Side-chain swaps in a minibinder against a DUF2118 domain-containing protein

Target, a DUF2118 domain-containing protein from Thermoprotei: MGLTAKVREYLKDITNYYKGTTCYLVSTTSVETTLTVGNINSFEKVECIDIKNFISGGLLEKELVVCNERISKCILVLNGAKVDVVEVRGYEVLLHVDEALSVREGDVLAYIVTSKGELRKFKSVRSGYVILIEEVIDKPQGYMIYLADGEYVREVK

Starting minibinder, 70 residues: RRRERRRERRERLIEMLEAALARSSDSSYISRKRRQLLAFLLSVAKNMDGDNFYMSEDVEEDLDELLASN

Backbone model:
């Protein structure tokens, strides 16, 4: 059974009433016996903000599952995914996207109000899946949106 | 007079947004995002001081769609 199928099996056994985003770290352990070599996968619930600790040089170094219960979507993000960070700031900001969603270049990421009072759309300059949205509290306020390369993403729910 | 016309337009916009928000639903992802946008626009319209509030053309198009569809 491949990793995507194992993740789907794991998620079937979970009942989650939480209306937020839940993140899992997927670990793979090779087990060698005298007869066979196999893999064991384990799933560890992690704080979603900790995903940024697994990104080095713009590449994801762990395998992750990101589940957004608000939209009933989960994605598997494979080790090696390129992760781009898009920063959105403004006097006021309303996000238009959410975790586990795909975006294409030109899609609206947010609506912003500038310091001059103009309400604008903020559009994505690249495609990918949203794996983390980090709130930025310093002035001006906003969000850092982490987009993973879609070639490394599998929709699992 | 110019200030009074702007104040009247802002007040009318607020009334339209409040009515649209009251009619809105959150039964789907799309309707929830529309509701969130309506609430955001209302907050901005209420909190922007004087005549400093304006929208880009593509946001004005979204607003027209929001108000017409509700």
């Amino acid at each position: 059974m491949g990793l995507t199928a194992k993740v789907r099996e794991y998620l079937k056994d979970i009942t989650n009433y939480y209306k937020g985003t839940t993140c899992y770290l997927v670990s793979t352990t090779s087990v060698e016996t005298t007869l066979t070599v196999g893999n064991i996968n384990s799933f560890e619930k992690v704080e979603c903000i900790d995903i940024k600790n697994f990104i080095s040089g713009g590449l994801l170094e762990k395998e992750l599952v990101v589940c957004n219960e608000r939209i009933s979507k989960c994605i598997l993000v494979l080790n090696g995914a390129k992760v781009d960070v898009v920063e959105v700031r403004g006097y006021e900001v309303l996000l238009h996207v959410d975790e586990a969603l795909s975006v294409r270049e030109g899609d609206v990421l947010a609506y912003i109000v500038t310091s001059k009072g103009e309400l604008r759309k903020f559009k994505s300059v690249r495609s990918g899946y949203v794996i983390l949205i980090e709130e930025v509290i310093d002035k001006p306020q906003g969000y850092m949106i982490y987009l993973a390369d879609g070639e490394y993403v599998r929709e699992v729910k | 007079r110019r200030r009074e016309r702007r104040r009247e337009r802002r007040e009318r916009l607020i009334e339209m947004l409040e009515a649209a928000l009251a009619r809105s639903s959150d039964s789907s992802y799309i309707s929830r995002k529309r509701r969130q946008l309506l609430a955001f626009l209302l907050s901005v319209a209420k909190n922007m001081d004087g005549d400093n509030f304006y929208m880009s053309e593509d946001v004005e198009e979204d607003l027209d769609e929001l108000l017409a569809s509700n």

The site lies mostly on target strands, where L94, Y111, V113 and L119 form a hydrophobic surface. The starting binder covers it with L37, F40, L41 and V44 from helix 2, while K33, earlier in that helix, reaches target L95 and H96. A binder loop makes backbone hydrogen bonds to target L119, and helix 3 brings D58 and D62 up to target K123 and K121.

All structures and binding effects here are computational predictions, not experimental measurements. Each mutant is made from the current lead, the best design so far, and compared with it.

The mutant L41→T/F53→N/D62→N ranks far lower than the starting design. It cannot be placed reliably on the target, so only the old contacts offer clues. Binder L41 rests on target L119, F53 grazes target G117, and D62 hydrogen-bonds to target Y111 and forms a salt bridge with K121. Making hydrophobic positions polar and removing a charge could both be costly, but their effects cannot be separated.

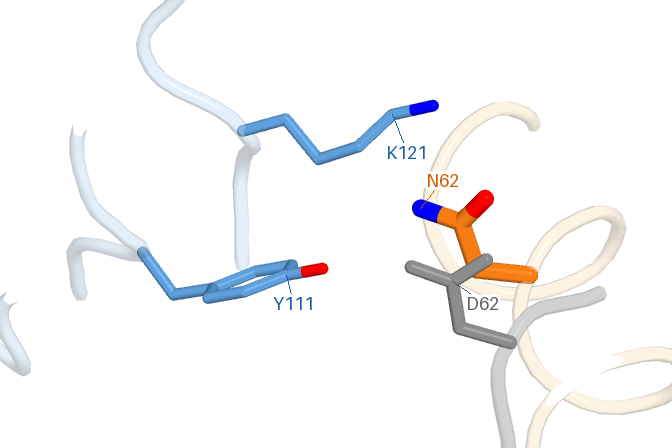
Binder D62→N beside target Y111 and K121, with the old side chain in gray, the new one in orange and target residues in blue. In every panel, a dashed line is a polar contact in that particular model; only those that persist from model to model count as bonds in the text.

Q36→N/L37→F/V59→F is computed to be strongly unfavorable. Binder positions 36 and 37 keep their neighbors, F59 in helix 3 adds target K121, and binder K33 gains a hydrogen bond to the backbone of target H96. Binder F40, however, loses target L119. The added rings may disturb the fit of the hydrophobic center, and the new contacts evidently do not make a better design.

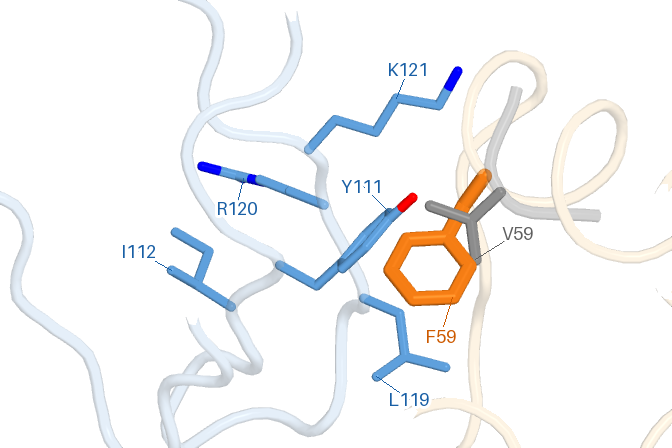
Binder V59→F among target Y111, I112, L119, R120 and K121.

The loop swap M55→L leaves the ranking about where it was. Leucine lies against target L119 as methionine does, suggesting that either hydrophobic side chain serves. Binder M48 loses touch with target G117 at no evident cost, and the swap is not kept.

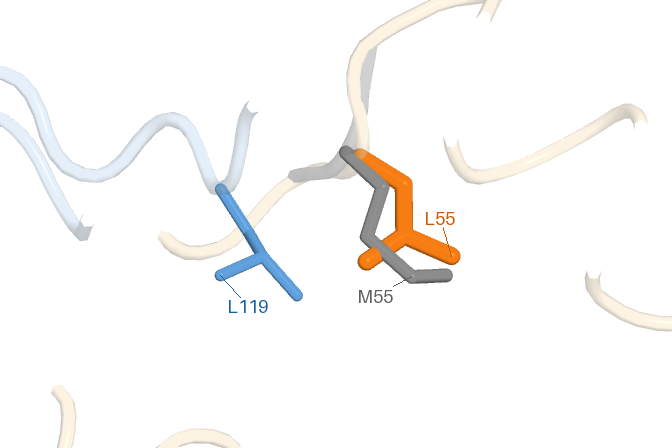
Binder M55→L next to target L119.

K33→I/F40→L/D58→E underperforms badly in silico, with no dependable bound structure. In the current lead, K33 hydrogen-bonds to the backbone of target L95, F40 spreads over target E92, V93, L94, Y111 and L119, and D58 pairs with target K123. Isoleucine cannot donate that hydrogen bond, leucine covers less surface than phenylalanine, and glutamate carries the charge farther out. Any of these could contribute.

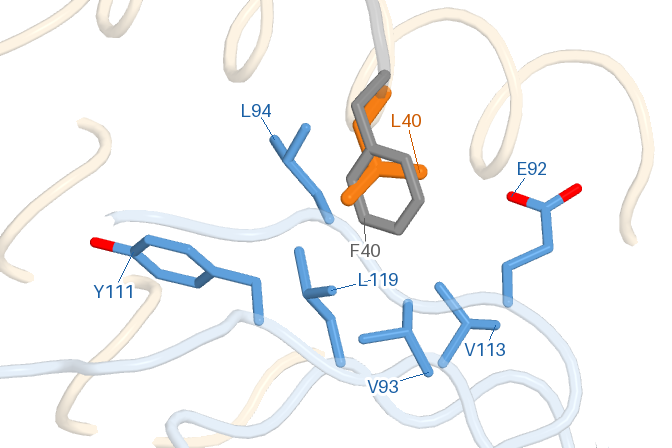
Binder F40→L over target E92, V93, L94, Y111, V113 and L119.

R32→K, in helix 2, is computed to be roughly neutral. The arginine hydrogen-bonds to the backbone of target R70, whereas lysine finds no lasting partner. That peripheral bond therefore seems to be worth little. The current lead keeps R32.

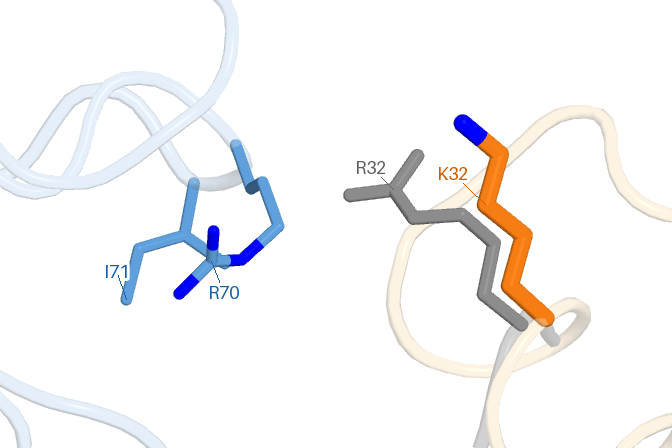
Binder R32→K near target R70 and I71.

M48→Y is expected neither to help nor to hurt. From the binder loop, tyrosine retains methionine's contacts with target V113 and G117 and extends to Y91. There appears to be room for a ring here but no reward for it, so M48 stays.

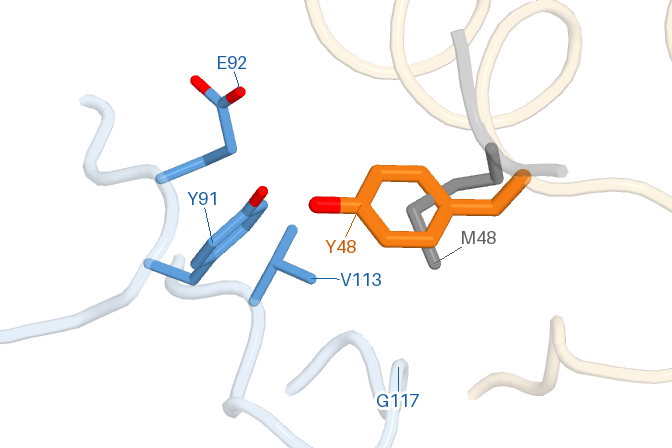
Binder M48→Y with target Y91, E92, V113 and G117.

L41→V outperforms the starting design in silico and becomes the current lead. Both side chains sit against target L119, so the contacts do not explain the gain. One possibility is that the shorter valine, still hydrophobic, lets helix 2 settle more comfortably on the strands.

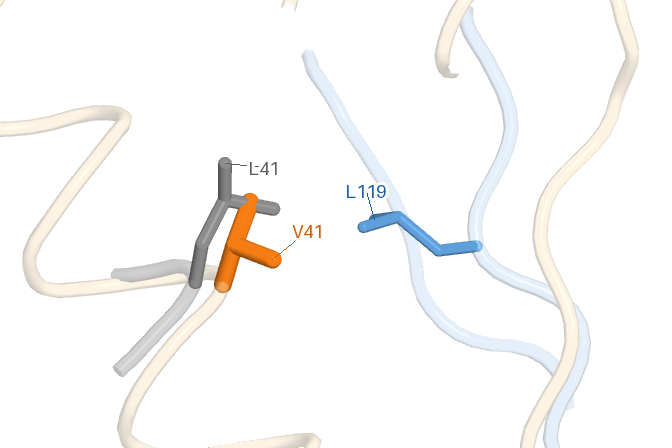
Binder L41→V against target L119.

K33→F/S43→A/V44→A ranks lower than the current lead. Binder F33 keeps the contact with target H96 and adds Y111, position 43 stays clear of the target, and A44 only brushes the target V113 that valine leans on. Losing the lysine's polar tip or thinning the packing at position 44 might be responsible, though this mutant isolates neither.

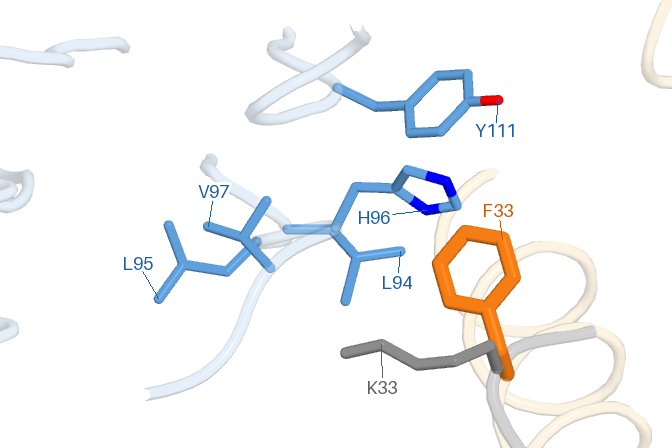
Binder K33→F with target L94, L95, H96, V97 and Y111.

K33→Q/D58→N/D62→Y is expected to hurt considerably. Binder Q33 finds a hydrogen bond to the backbone of target H96, but helix 3 gives up its salt bridges to target K123 and K121 and its hydrogen bond to Y111. Binder Y62 instead lies on target L119 and K121, and binder Y54 loses a backbone hydrogen bond to target G117. Removing the acids opposite the target's lysines is a plausible, unproven cause.

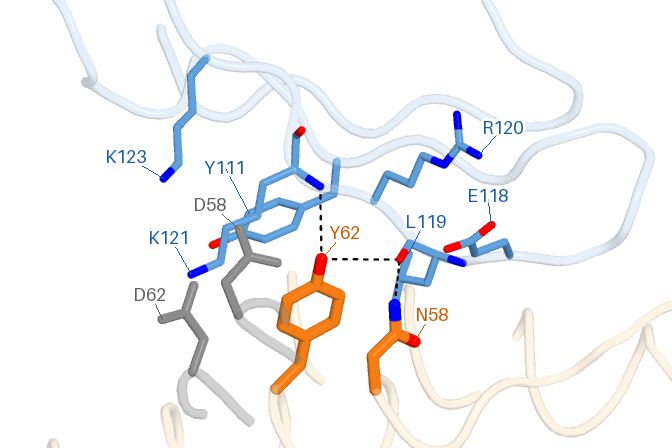
Binder D62→Y and D58→N near target Y111, E118, L119, R120, K121 and K123.

L37→F/V44→A/Y54→R is computed to be favorable, and all three swaps join V41 in the current lead. Binder R54 preserves the backbone hydrogen bonds to target G117 and L119 and adds a salt bridge to E118, which tyrosine cannot offer. In helix 2, F37 stays on target Y111 but leaves L94, A44 only skims the surface, and F40 newly reaches target I112. The charge pair is an appealing explanation, but no swap can take the credit alone. Both L37→F and V44→A appeared in mutants that ranked lower, so a poor combination need not condemn each of its parts.

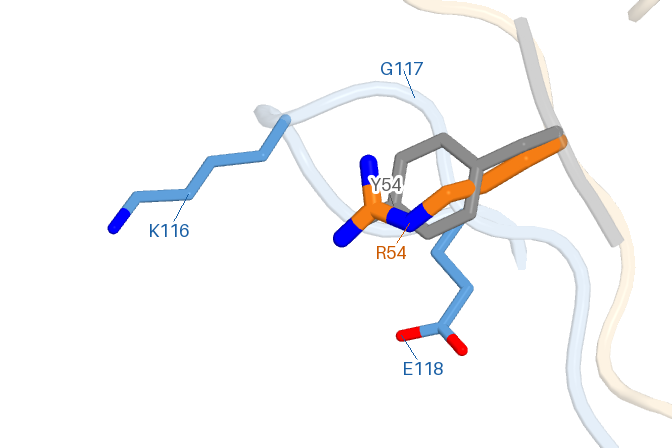
Binder Y54→R alongside target K116, G117 and E118.

With M55→N/S56→K/D62→R, the design ranks far lower, and its position on the target becomes uncertain. In the current lead, M55 has only a glancing contact with target L119, S56 bonds to that residue's backbone and touches target R120, and D62 pairs with target K121. The swaps would put positive charges beside both of those basic residues, so repulsion is a reasonable inference.

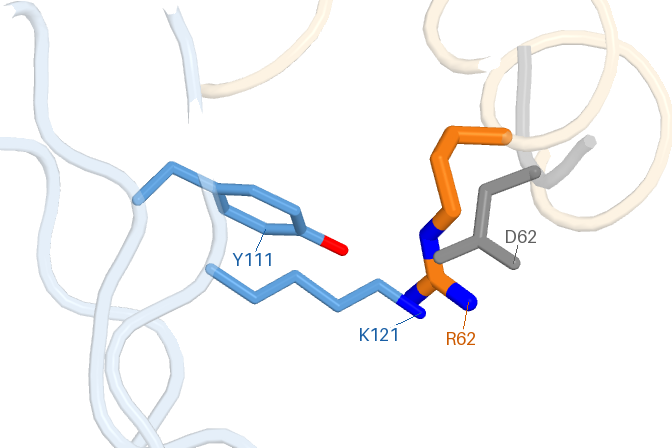
Binder D62→R near target Y111 and K121, with the mutant laid onto the earlier design's pose.

K33→F/F37→Y/F40→Y is computed to be highly unfavorable and yields no trustworthy complex. Phenylalanine cannot reproduce the hydrogen bond from binder K33 to the backbone of target L95. The tyrosines add hydroxyls where F37 meets target Y111 and where F40 covers the hydrophobic center. Burying such groups without partners is usually costly, though their share of this loss is unknown.

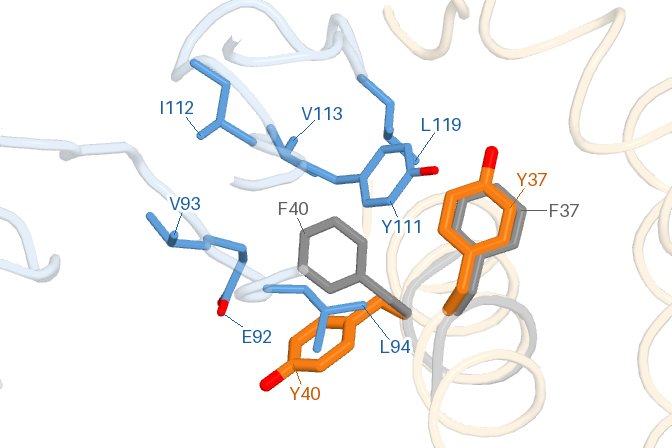
Binder F40→Y and F37→Y, superimposed on the earlier design's pose, with target E92, V93, L94, Y111, I112, V113 and L119.

The mutant Y29→F/F53→Y/D62→A underperforms by a wide margin in silico. No clear binding arrangement emerges. In the current lead, Y29 sits on target R70 and I71 and hydrogen-bonds to D98, while F53 touches target L119. The swaps remove the hydroxyl at position 29, add one beside that leucine, and delete the carboxylate serving target Y111 and K121. The lost polar interactions may account for part of the drop.

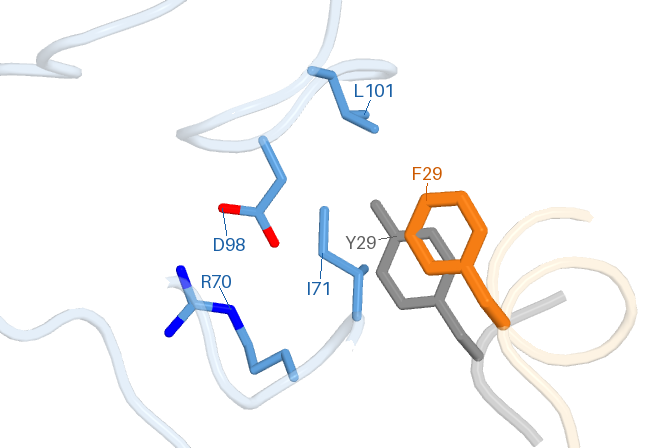
Binder Y29→F among target R70, I71, D98 and L101.

Y29→L/F40→L/D62→M ranks much lower than the current lead. Binder L29 retains only target I71, L40 no longer reaches target V93 or I112, and M62 touches target Y111 and K121 without the hydrogen bond or salt bridge. The bond from binder K33 to target L95 also disappears. Aliphatic side chains seem to occupy these places without replacing what the rings and the acid collectively provide.

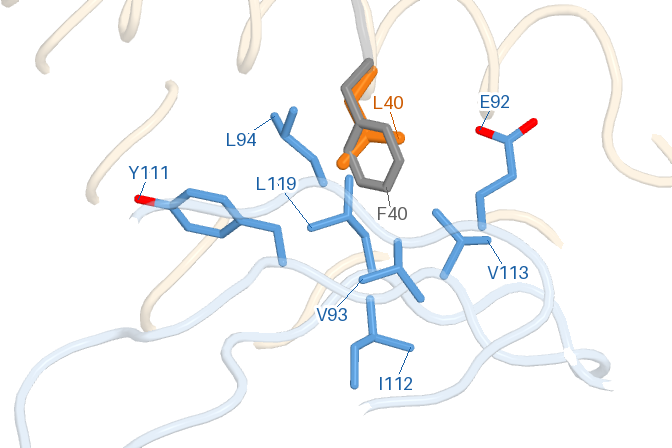
Binder F40→L facing target E92, V93, L94, Y111, I112, V113 and L119.

Q36→E makes no appreciable difference to predicted binding. Glutamine in helix 2 rests against target L94, and glutamate makes a fainter contact with no new salt bridge. This position appears to contribute little, and the swap is not carried forward.

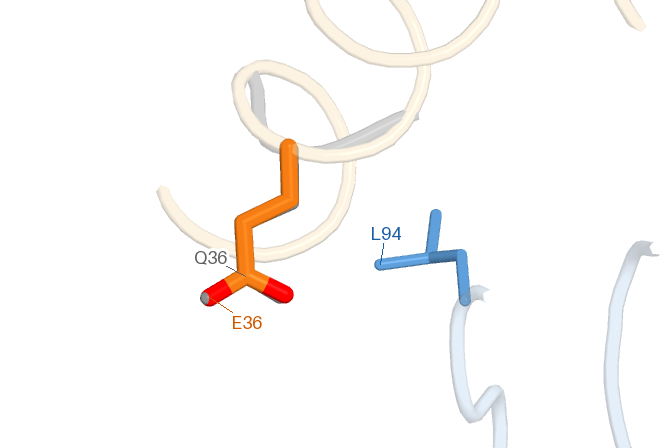
Binder Q36→E beside target L94.

On its own, K33→F is expected to hurt a great deal. The ring contacts target L94, H96 and Y111, but the hydrogen bond to the L95 backbone is gone. Elsewhere, binder F37 gains target L94, binder M55 replaces F53 on target L119, and binder S56 loses target R120. This isolates a swap present in two earlier unfavorable mutants and suggests that a flexible, polar side chain suits the exposed target backbone better than a bulky ring does.

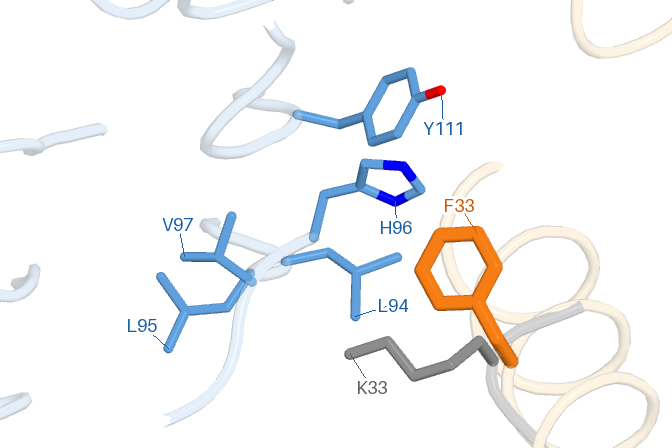
Binder K33→F against target L94, L95, H96, V97 and Y111.

M48→I ranks about level with the current lead. Isoleucine holds on to target V113 and G117 but loses Y91, while binder M55 takes over from F53 on target L119. Together with the earlier tyrosine, this suggests that position 48 accepts varied hydrophobic shapes and that reaching Y91 matters little. Methionine is retained.

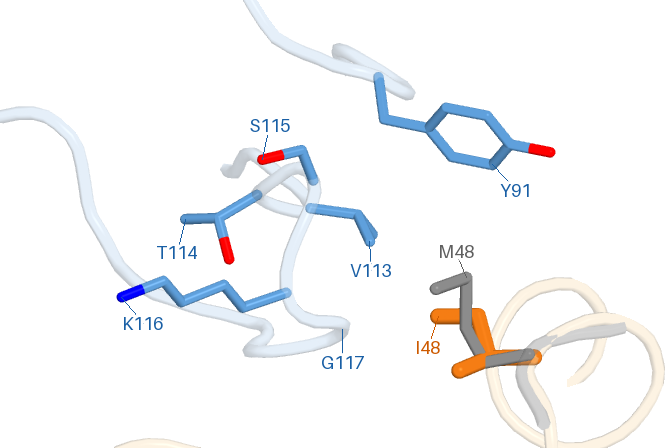
Binder M48→I with target Y91 and the stretch from V113 to G117.

M55→L, now made in the current lead, is computed to have essentially no effect. Leucine sits more fully on target L119, but binder F53 loses that contact and D62 loses its hydrogen bond to target Y111. These changes may offset one another or may each be minor, and the swap is not kept.

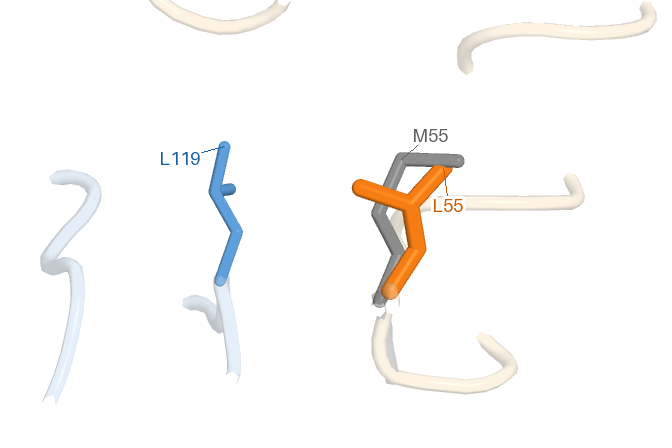
Binder M55→L shown with target L119.

The best design overall carries L37→F/L41→V/V44→A/Y54→R. It ranks far higher than the starting design, and its interface is predicted with confidence.

Its sequence is: RRRERRRERRERLIEMLEAALARSSDSSYISRKRRQFLAFVLSAAKNMDGDNFRMSEDVEEDLDELLASN

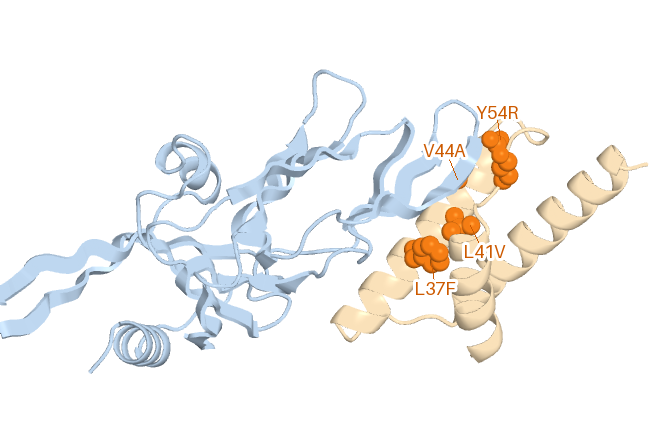
The whole final complex, with the target in pale blue, the binder in pale orange and side chains that differ from the start as orange spheres.

The predictions favor a hydrophobic face on helix 2, with F40 spanning the target strands, F37 on target Y111 and a compact V41 on target L119. Valine at 41 is the only improvement shown by a single swap, whereas F37, A44 and R54 are supported as a set. In the loop, the favored design pairs the backbone of positions 54 and 56 with target G117 and L119 and sets a positive side chain at 54 opposite target E118.

Around that center, the predictions favor polar partners: lysine at binder position 33 for the backbone of target L95, tyrosine at 29 for target D98, and aspartates at 58 and 62 for target K123 and K121. The case for keeping Y29, F40, D58 and D62 rests on their contacts and on combined swaps. Binder positions 32, 36, 48 and 55 tolerate the single swaps tried, without gain.

The clearest thing to avoid is phenylalanine at binder position 33. With less certainty, the predictions also disfavor shrinking F40, adding hydroxyls to the hydrophobic face, removing the helix 3 acids at 58 and 62, and placing positive charge beside target R120 and K121.